# Mutating a helical minibinder against a RelE/ParE family toxin

The surface this binder covers is a mostly helical patch on a type II toxin-antitoxin system RelE/ParE family toxin. A phenylalanine, a tryptophan and smaller nonpolar side chains lie there among lysines, acidic residues and an asparagine.

Target sequence: MYELKFDKNAADFLNKLEKEDKERIWDKLQQCKLNPFHFLEHLEDIEGFKLRVGDYRVVVDVDRTNNILHILKIGHRKNIYEN

Starting binder, 69 residues: MSVKERLKILDKIEDEVAEKVAKKIKALIKKAGKKSKRIKKELEELLAEVTVMLIQIFNELRAEIRAQQ

The two are predicted to dock like this:
């Protein structure tokens, strides 16, 4: 089972969401810990993966050596590639 | 007290706890940034870890409250 490690900005974004959206994203991330490649889609232009949760996207880097999912960025699907 | 009322109280407590903890750690980050970039980075990682732990705790509490419906 993988562990989750959040980048500061991803944790901050998640913490600011409405409670329902925060909960949905959190629950999906718990599912990813058990079987990450079932849910993750490979990014085309950069290394890493994305997770879709409703209108949100989560950018994930997978460390298979240490079994860590690094949560690099969380954003709305329209804004995920902006800062 | 109803499930909806308990959830509202829990959401308020979550916001207050998260804000108070973040404020305290951010003050330490500001102070530590004057002394050491390494300590600053470690405190930023701690802030992220604590933030996530609080999200976990309050999501588990909400799930328990909803199970009483």
């Amino acid at each position: 089972m993988y562990e989750l490690k959040f980048d500061k900005n991803a944790a901050d974004f998640l913490n600011k969401l409405e409670k329902e959206d925060k909960e949905r994203i959190w629950d999906k991330l718990q599912q990813c810990k058990l079987n990450p490649f079932h849910f993750l889609e490979h990014l085309e232009d950069i290394e890493g993966f994305k997770l879709r949760v409703g209108d949100y996207r989560v950018v994930v880097d997978v460390d298979r050596t240490n079994n860590i999912l690094h949560i690099l960025k969380i954003g709305h699907r329209k804004n995920i590639y902006e800062n | 007290m109803s499930v909806k009322e308990r959830l509202k109280i829990l959401d308020k407590i979550e916001d207050e706890v998260a804000e108070k903890v973040a404020k305290k750690i951010k003050a330490l980050i500001k102070k530590a940034g004057k002394k050491s970039k390494r300590i600053k980075k470690e405190l930023e990682e701690l802030l992220a870890e604590v933030t996530v732990m609080l999200i976990q705790i309050f999501n588990e509490l909400r799930a328990e409250i909803r199970a009483q419906q």

All structures and binding effects described here come from computation, not measurement.

On the binder's first helix, D11, E14 and D15 meet target K19, and E14 also pairs with target K22. The second helix lays T51, V52, I55, Q56 and N59 across the patch, flanked by salt bridges from E44 to target K8 and from R66 to target E23. Each round mutates the baseline, the best design so far. Target residues are always labelled as such; all others belong to the binder.

## Round 1: E44W + T51L

On the second helix, E44 pairs with target K8, and T51 rests against target A11 and N15. Predicted binding by this variant trails that of the baseline. No reliable pose emerges, so the new contacts are unknown, though tryptophan cannot replace a salt bridge.

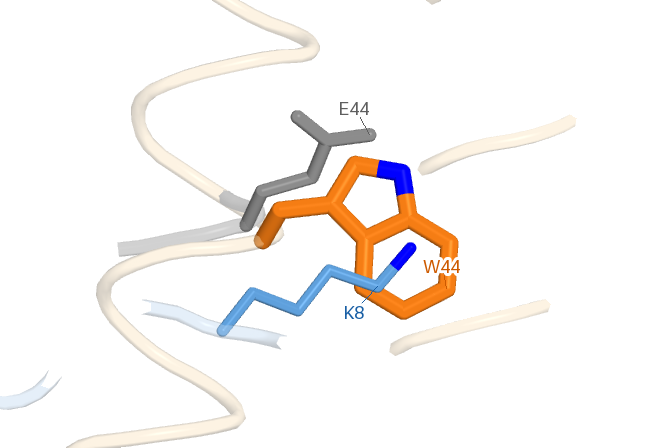
E44W near target K8, with the variant laid onto the earlier pose; the old side chain is gray, the new one orange and target residues blue. Each close-up shows one of several predicted models, with close polar atoms joined by dashes; the text counts only contacts that most of the models share.

## Round 2: K26D + N59I

K26, on the first helix, has no consistent partner, while N59, on the second, lies against target E23 and W26. With both mutations, the binder's modelled hold tightens greatly, and this becomes the baseline.

I59 keeps those neighbours, and D26 grazes target K8. Isoleucine plausibly suits the tryptophan ring better than a polar amide does, and an acid should be more welcome than a lysine near another lysine. Either mutation could supply the gain.

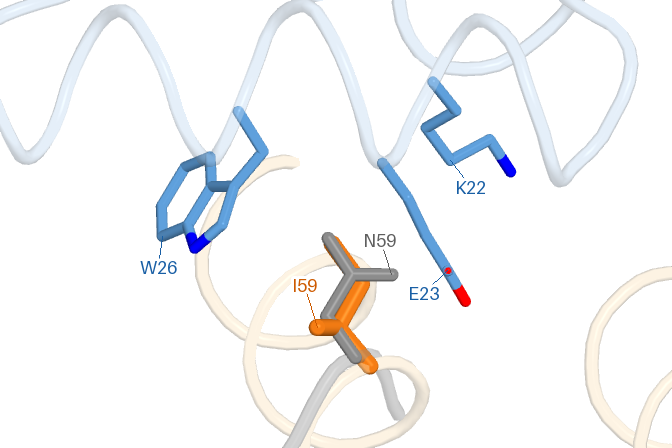
N59I with target K22, E23 and W26.

## Round 3: A22S

A22 sits on the first helix without lasting target contact. For predicted binding, A22S is inconsequential, and the baseline stands. Serine finds no partner either, which probably explains the indifference.

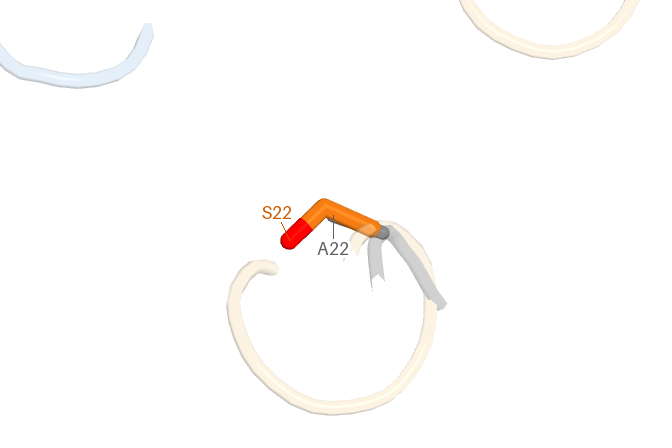
A22S, with no target residue close enough to draw.

## Round 4: A18S + A63K

A18, on the first helix, just brushes target N15; A63, on the second, has no regular contact. With this pair, the binder appears in the model to bind more tightly, and both mutations are carried forward.

S18 hydrogen-bonds to target N15, and K63 lies along target E23 while pairing with target D27. I59 also reaches target K22, although R62 loses a salt bridge to target E23. The added polar contacts may account for the gain, but their shares are unknown.

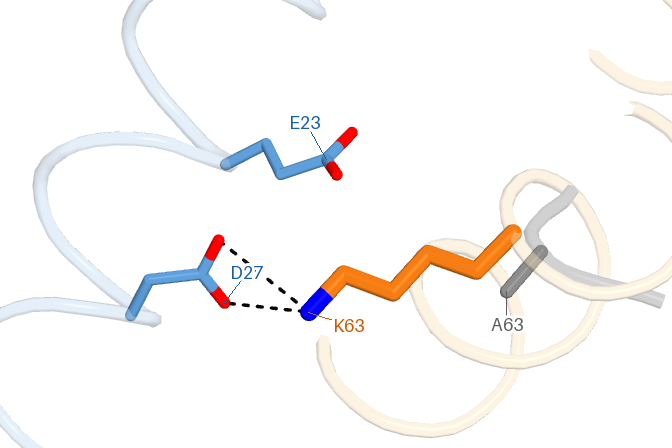
A63K with target E23 and D27.

## Round 5: E44P + V52N

E44 touches target K8, and V52 nestles against target F6 and W26. The variant is predicted to bind far worse than the baseline.

Both new residues keep those neighbours. D26 pairs with target K8 but nears the like-charged target D12, and S18 loses its hydrogen bond. Proline may strain the helix, and asparagine may pay for shedding water beside aromatic rings.

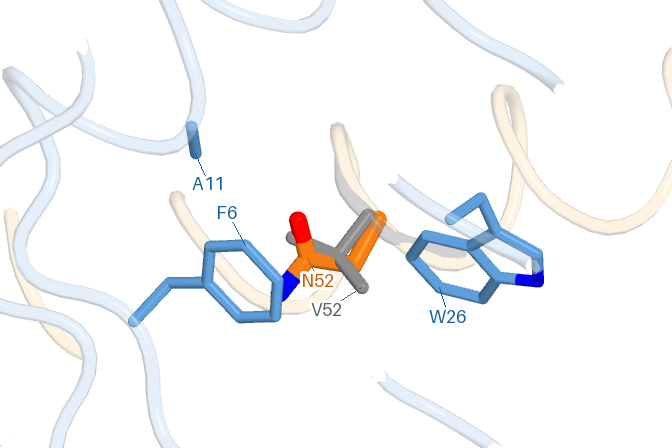
V52N with target F6, A11 and W26.

## Round 6: V52F + I59Q

V52 contacts target F6 and W26, while I59 meets target K22, E23 and W26. Computed binding falls far behind that of the baseline.

The complex is too uncertain to read contacts from. Phenylalanine might crowd the valine's site, and glutamine returns a polar amide to position 59, but both explanations are conjecture.

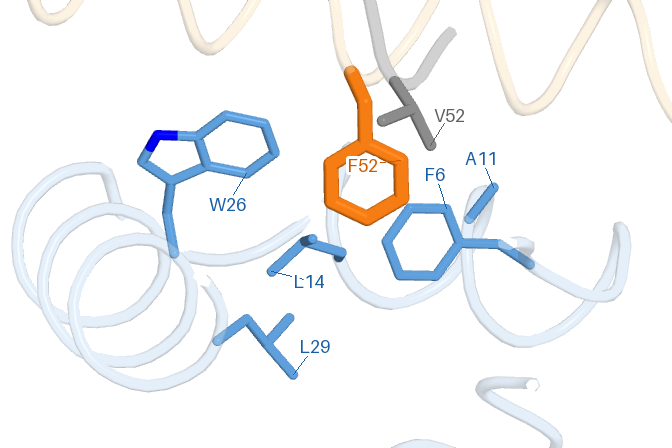
V52F with target F6, A11, L14, W26 and L29.

## Round 7: S18R + I55S

S18 hydrogen-bonds to target N15, and I55, midway along the second helix, sits against target L14, N15 and K22. With these mutations, the predicted hold loosens sharply.

R18 keeps the hydrogen bond but brings positive charge near target K22, which S55 scarcely reaches. E14 also parts from target K19. Repulsion and lost nonpolar packing are both plausible costs.

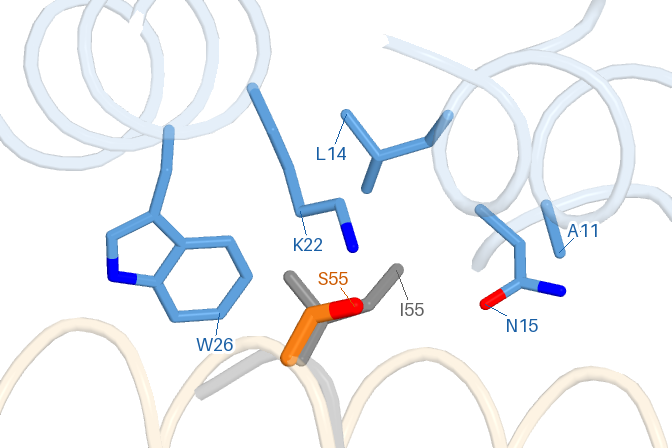
I55S with target A11, L14, N15, K22 and W26.

## Round 8: E5A + I59R

E5, early in the first helix, has no stable contact; I59 touches target K22, E23 and W26. For modelled binding, the pair is very harmful.

A5 remains unengaged. R59 gains a salt bridge to target D27, yet S18, R62 and K63 each lose a contact. Position 59 is the likelier cause, suggesting that a new charge pair need not repay the disturbance around it.

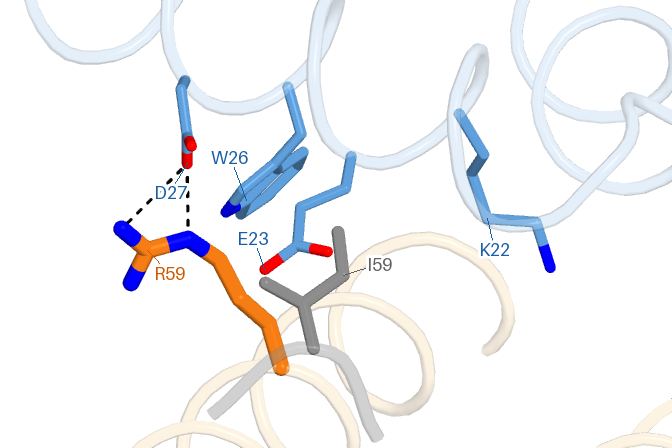
I59R with target K22, E23, W26 and D27.

## Round 9: L47S

L47, on the second helix, only skims target K8. With L47S, the binder is expected to bind more tightly, and the variant becomes the baseline.

S47 sits against target K8 and hydrogen-bonds to it, while D26 gains a salt bridge and I29 a packing contact with the same lysine. The smaller, polar residue seems to let that lysine settle among several partners. This apparently outweighs losing the bridge from E14 to target K19 and the S18 hydrogen bond.

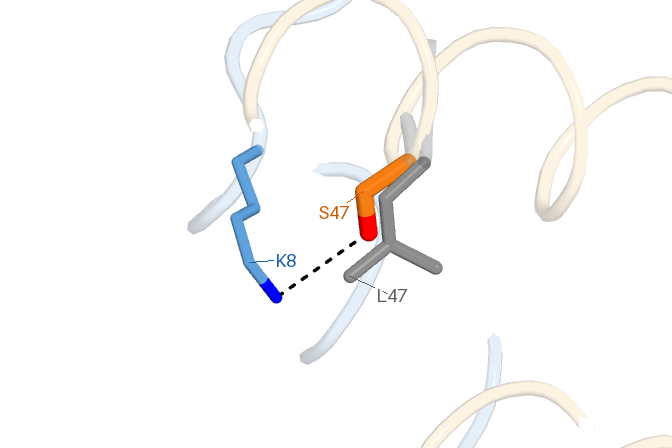
L47S with target K8.

## Round 10: E14K + I55F

E14 leans on target K19 and pairs with target K22; I55 contacts target L14, N15 and K22. The variant binds far worse in the prediction.

K14 now confronts target K22 with a like charge, F55 no longer touches that lysine, and D15 loses its bridge to target K19. Charge reversal probably disrupts the acidic cluster, though the bulky ring may contribute.

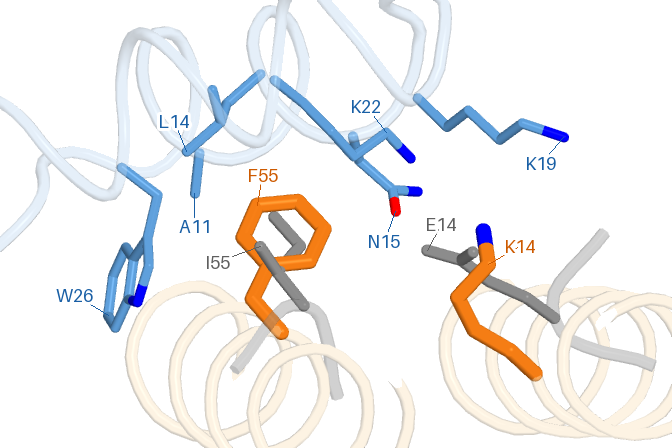
E14K + I55F with target A11, L14, N15, K19, K22 and W26.

## Round 11: L54I

L54 lies on the second helix with no persistent target contact. Predicted binding by the L54I variant resembles that of the baseline, so leucine stays. Isoleucine is equally unengaged, presumably leaving the interface undisturbed.

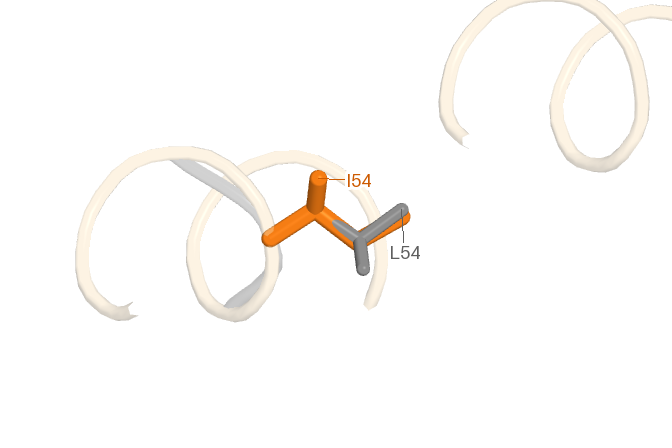
L54I, with no target residue near enough to show.

## Round 12: S47V

S47 touches target K8 and hydrogen-bonds to it. With S47V, the computed hold loosens.

Valine keeps the contact but loses the bond, and S18 regains its own bond to target N15. Since serine outperforms both leucine and valine, its hydroxyl probably matters beyond its small size.

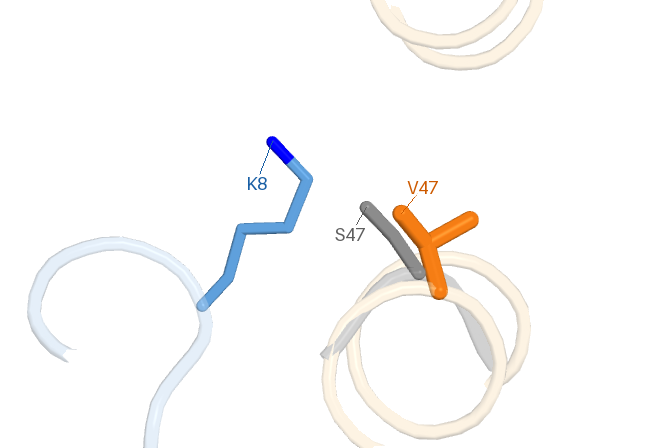
S47V with target K8.

## Round 13: A48N + R62D

On the second helix, A48 rests on target F6 and R62 on target K19. For predicted binding, these mutations are strongly detrimental.

N48 hydrogen-bonds to the backbone of target F6. D62 still touches target K19 but sits near the like-charged target E23. D11, E14 and D15 each lose a contact with target K19, although E14 gains a salt bridge there. Repulsion at 62 or crowding at 48 could be responsible.

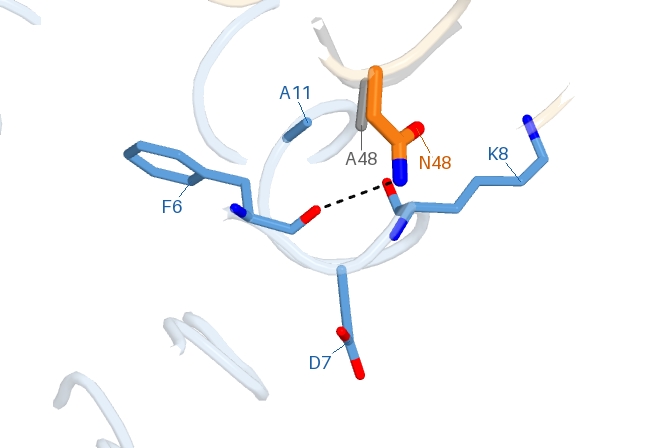
A48N with target F6, D7, K8 and A11.

## Round 14: E14P

E14 lies against target K19 and bridges to target K22. With E14P, the modelled binder appears to bind much less tightly.

Proline keeps neither contact, and D15 loses its bridge to target K19. New contacts from F58 and R62 do not compensate. This single mutation shows that position 14 matters, though it cannot separate lost charge from helix distortion.

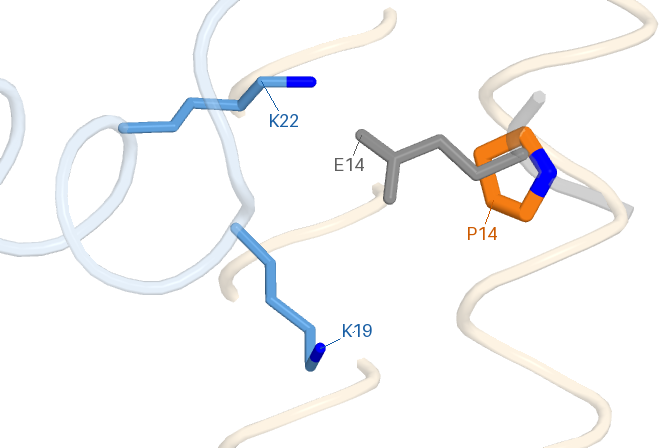
E14P with target K19 and K22.

## Round 15: D11E + E14K

D11 and E14 both touch target K19, and E14 pairs with target K22. This variant is computed to bind far worse.

Neither new residue holds on to the target, and the D15 salt bridge disappears again. Both variants containing E14K fare badly, which suggests that these target lysines disfavor a positive neighbour, although E14K is never tested alone.

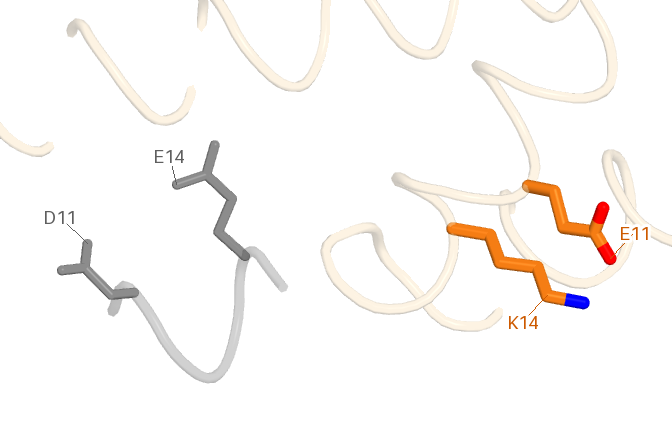
D11E + E14K, with the old binder laid onto the new pose and no target residue close enough to draw.

## Round 16: E14W + T51F

E14 engages target K19 and K22, while T51 meets target A11 and N15. Modelled binding by this variant falls short of the baseline's.

W14 lies against both lysines but offers no salt bridge. F51 keeps only target N15, and I55 trades target N15 and K22 for target W26. The missing charge, displacement by larger side chains, or both may explain the loss.

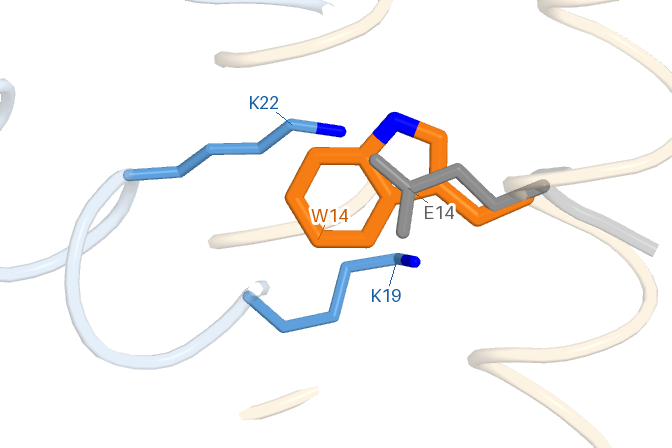
E14W with target K19 and K22.

## Round 17: I55Y

I55 fits against target L14, N15 and K22. With I55Y, the predicted hold weakens.

Tyrosine keeps these neighbours, adds target W26 and hydrogen-bonds to the backbone of target A11 and N15. The contacts do not explain the result: a busier interface is not necessarily a better one.

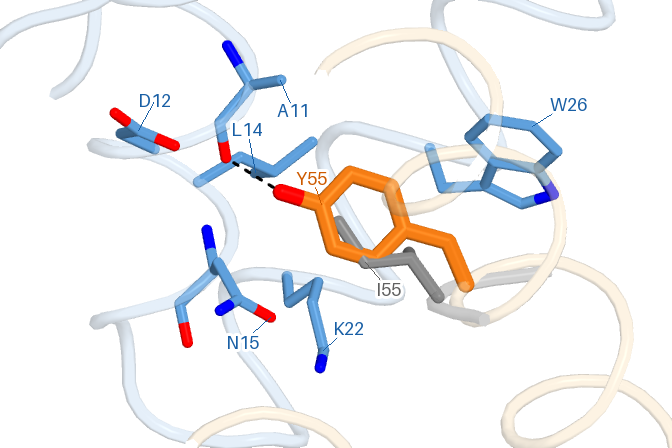
I55Y with target A11, D12, L14, N15, K22 and W26.

## Round 18: I29W

I29, on the first helix, presses against target K8. For computed binding, I29W is harmful.

Tryptophan makes no lasting contact, and D26 loses its bridge to target K8, although E14 regains one to target K19. The large ring probably unsettles the group surrounding target K8.

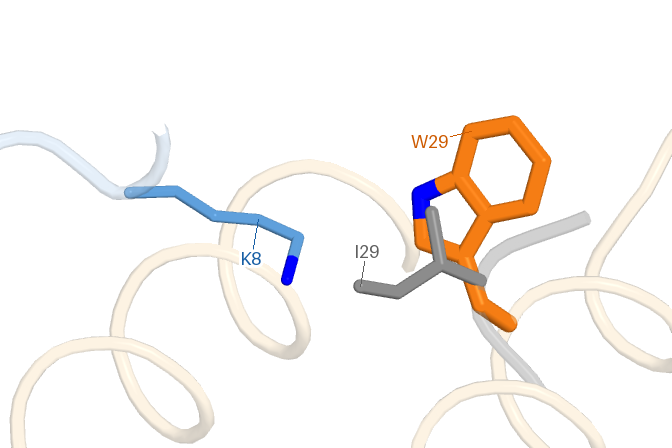
I29W with target K8.

## The resulting design

The best design is the baseline set in round 9, carrying A18S + K26D + L47S + N59I + A63K. It is predicted to bind far better than the starting binder, with a confidently modelled interface.

Final sequence: MSVKERLKILDKIEDEVSEKVAKKIDALIKKAGKKSKRIKKELEELSAEVTVMLIQIFIELRKEIRAQQ

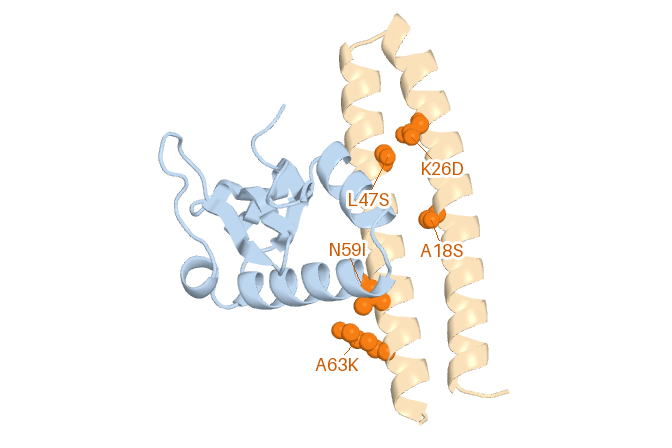
The whole final complex, with the target pale blue, the binder pale orange and side chains that differ from the start as orange spheres.

## What this target wants from a binder

The predictions favor compact, mostly nonpolar side chains along the second helix: A48 and V52 at target F6, T51 at target A11 and N15, I55 at target L14, and V52 and I59 at target W26. Variants with bulkier or more polar residues here all fare worse, though only I55Y is tested alone.

Around that centre, they favor complementary charge. D11, E14 and D15 face the target's K19 and K22 pair, while K63 and R66 pair with target D27 and E23, respectively. Target K8 is best served by a small hydrogen-bonding residue at 47, supported by D26, I29 and E44. S18 is retained, but its hydrogen bond is absent from the final model, and the conservative changes at 22 and 54 make little difference.

For predicted affinity, avoid proline in the contacting helices, positive charge near target K22, negative charge near target E23, and large aromatic rings where smaller side chains already fit.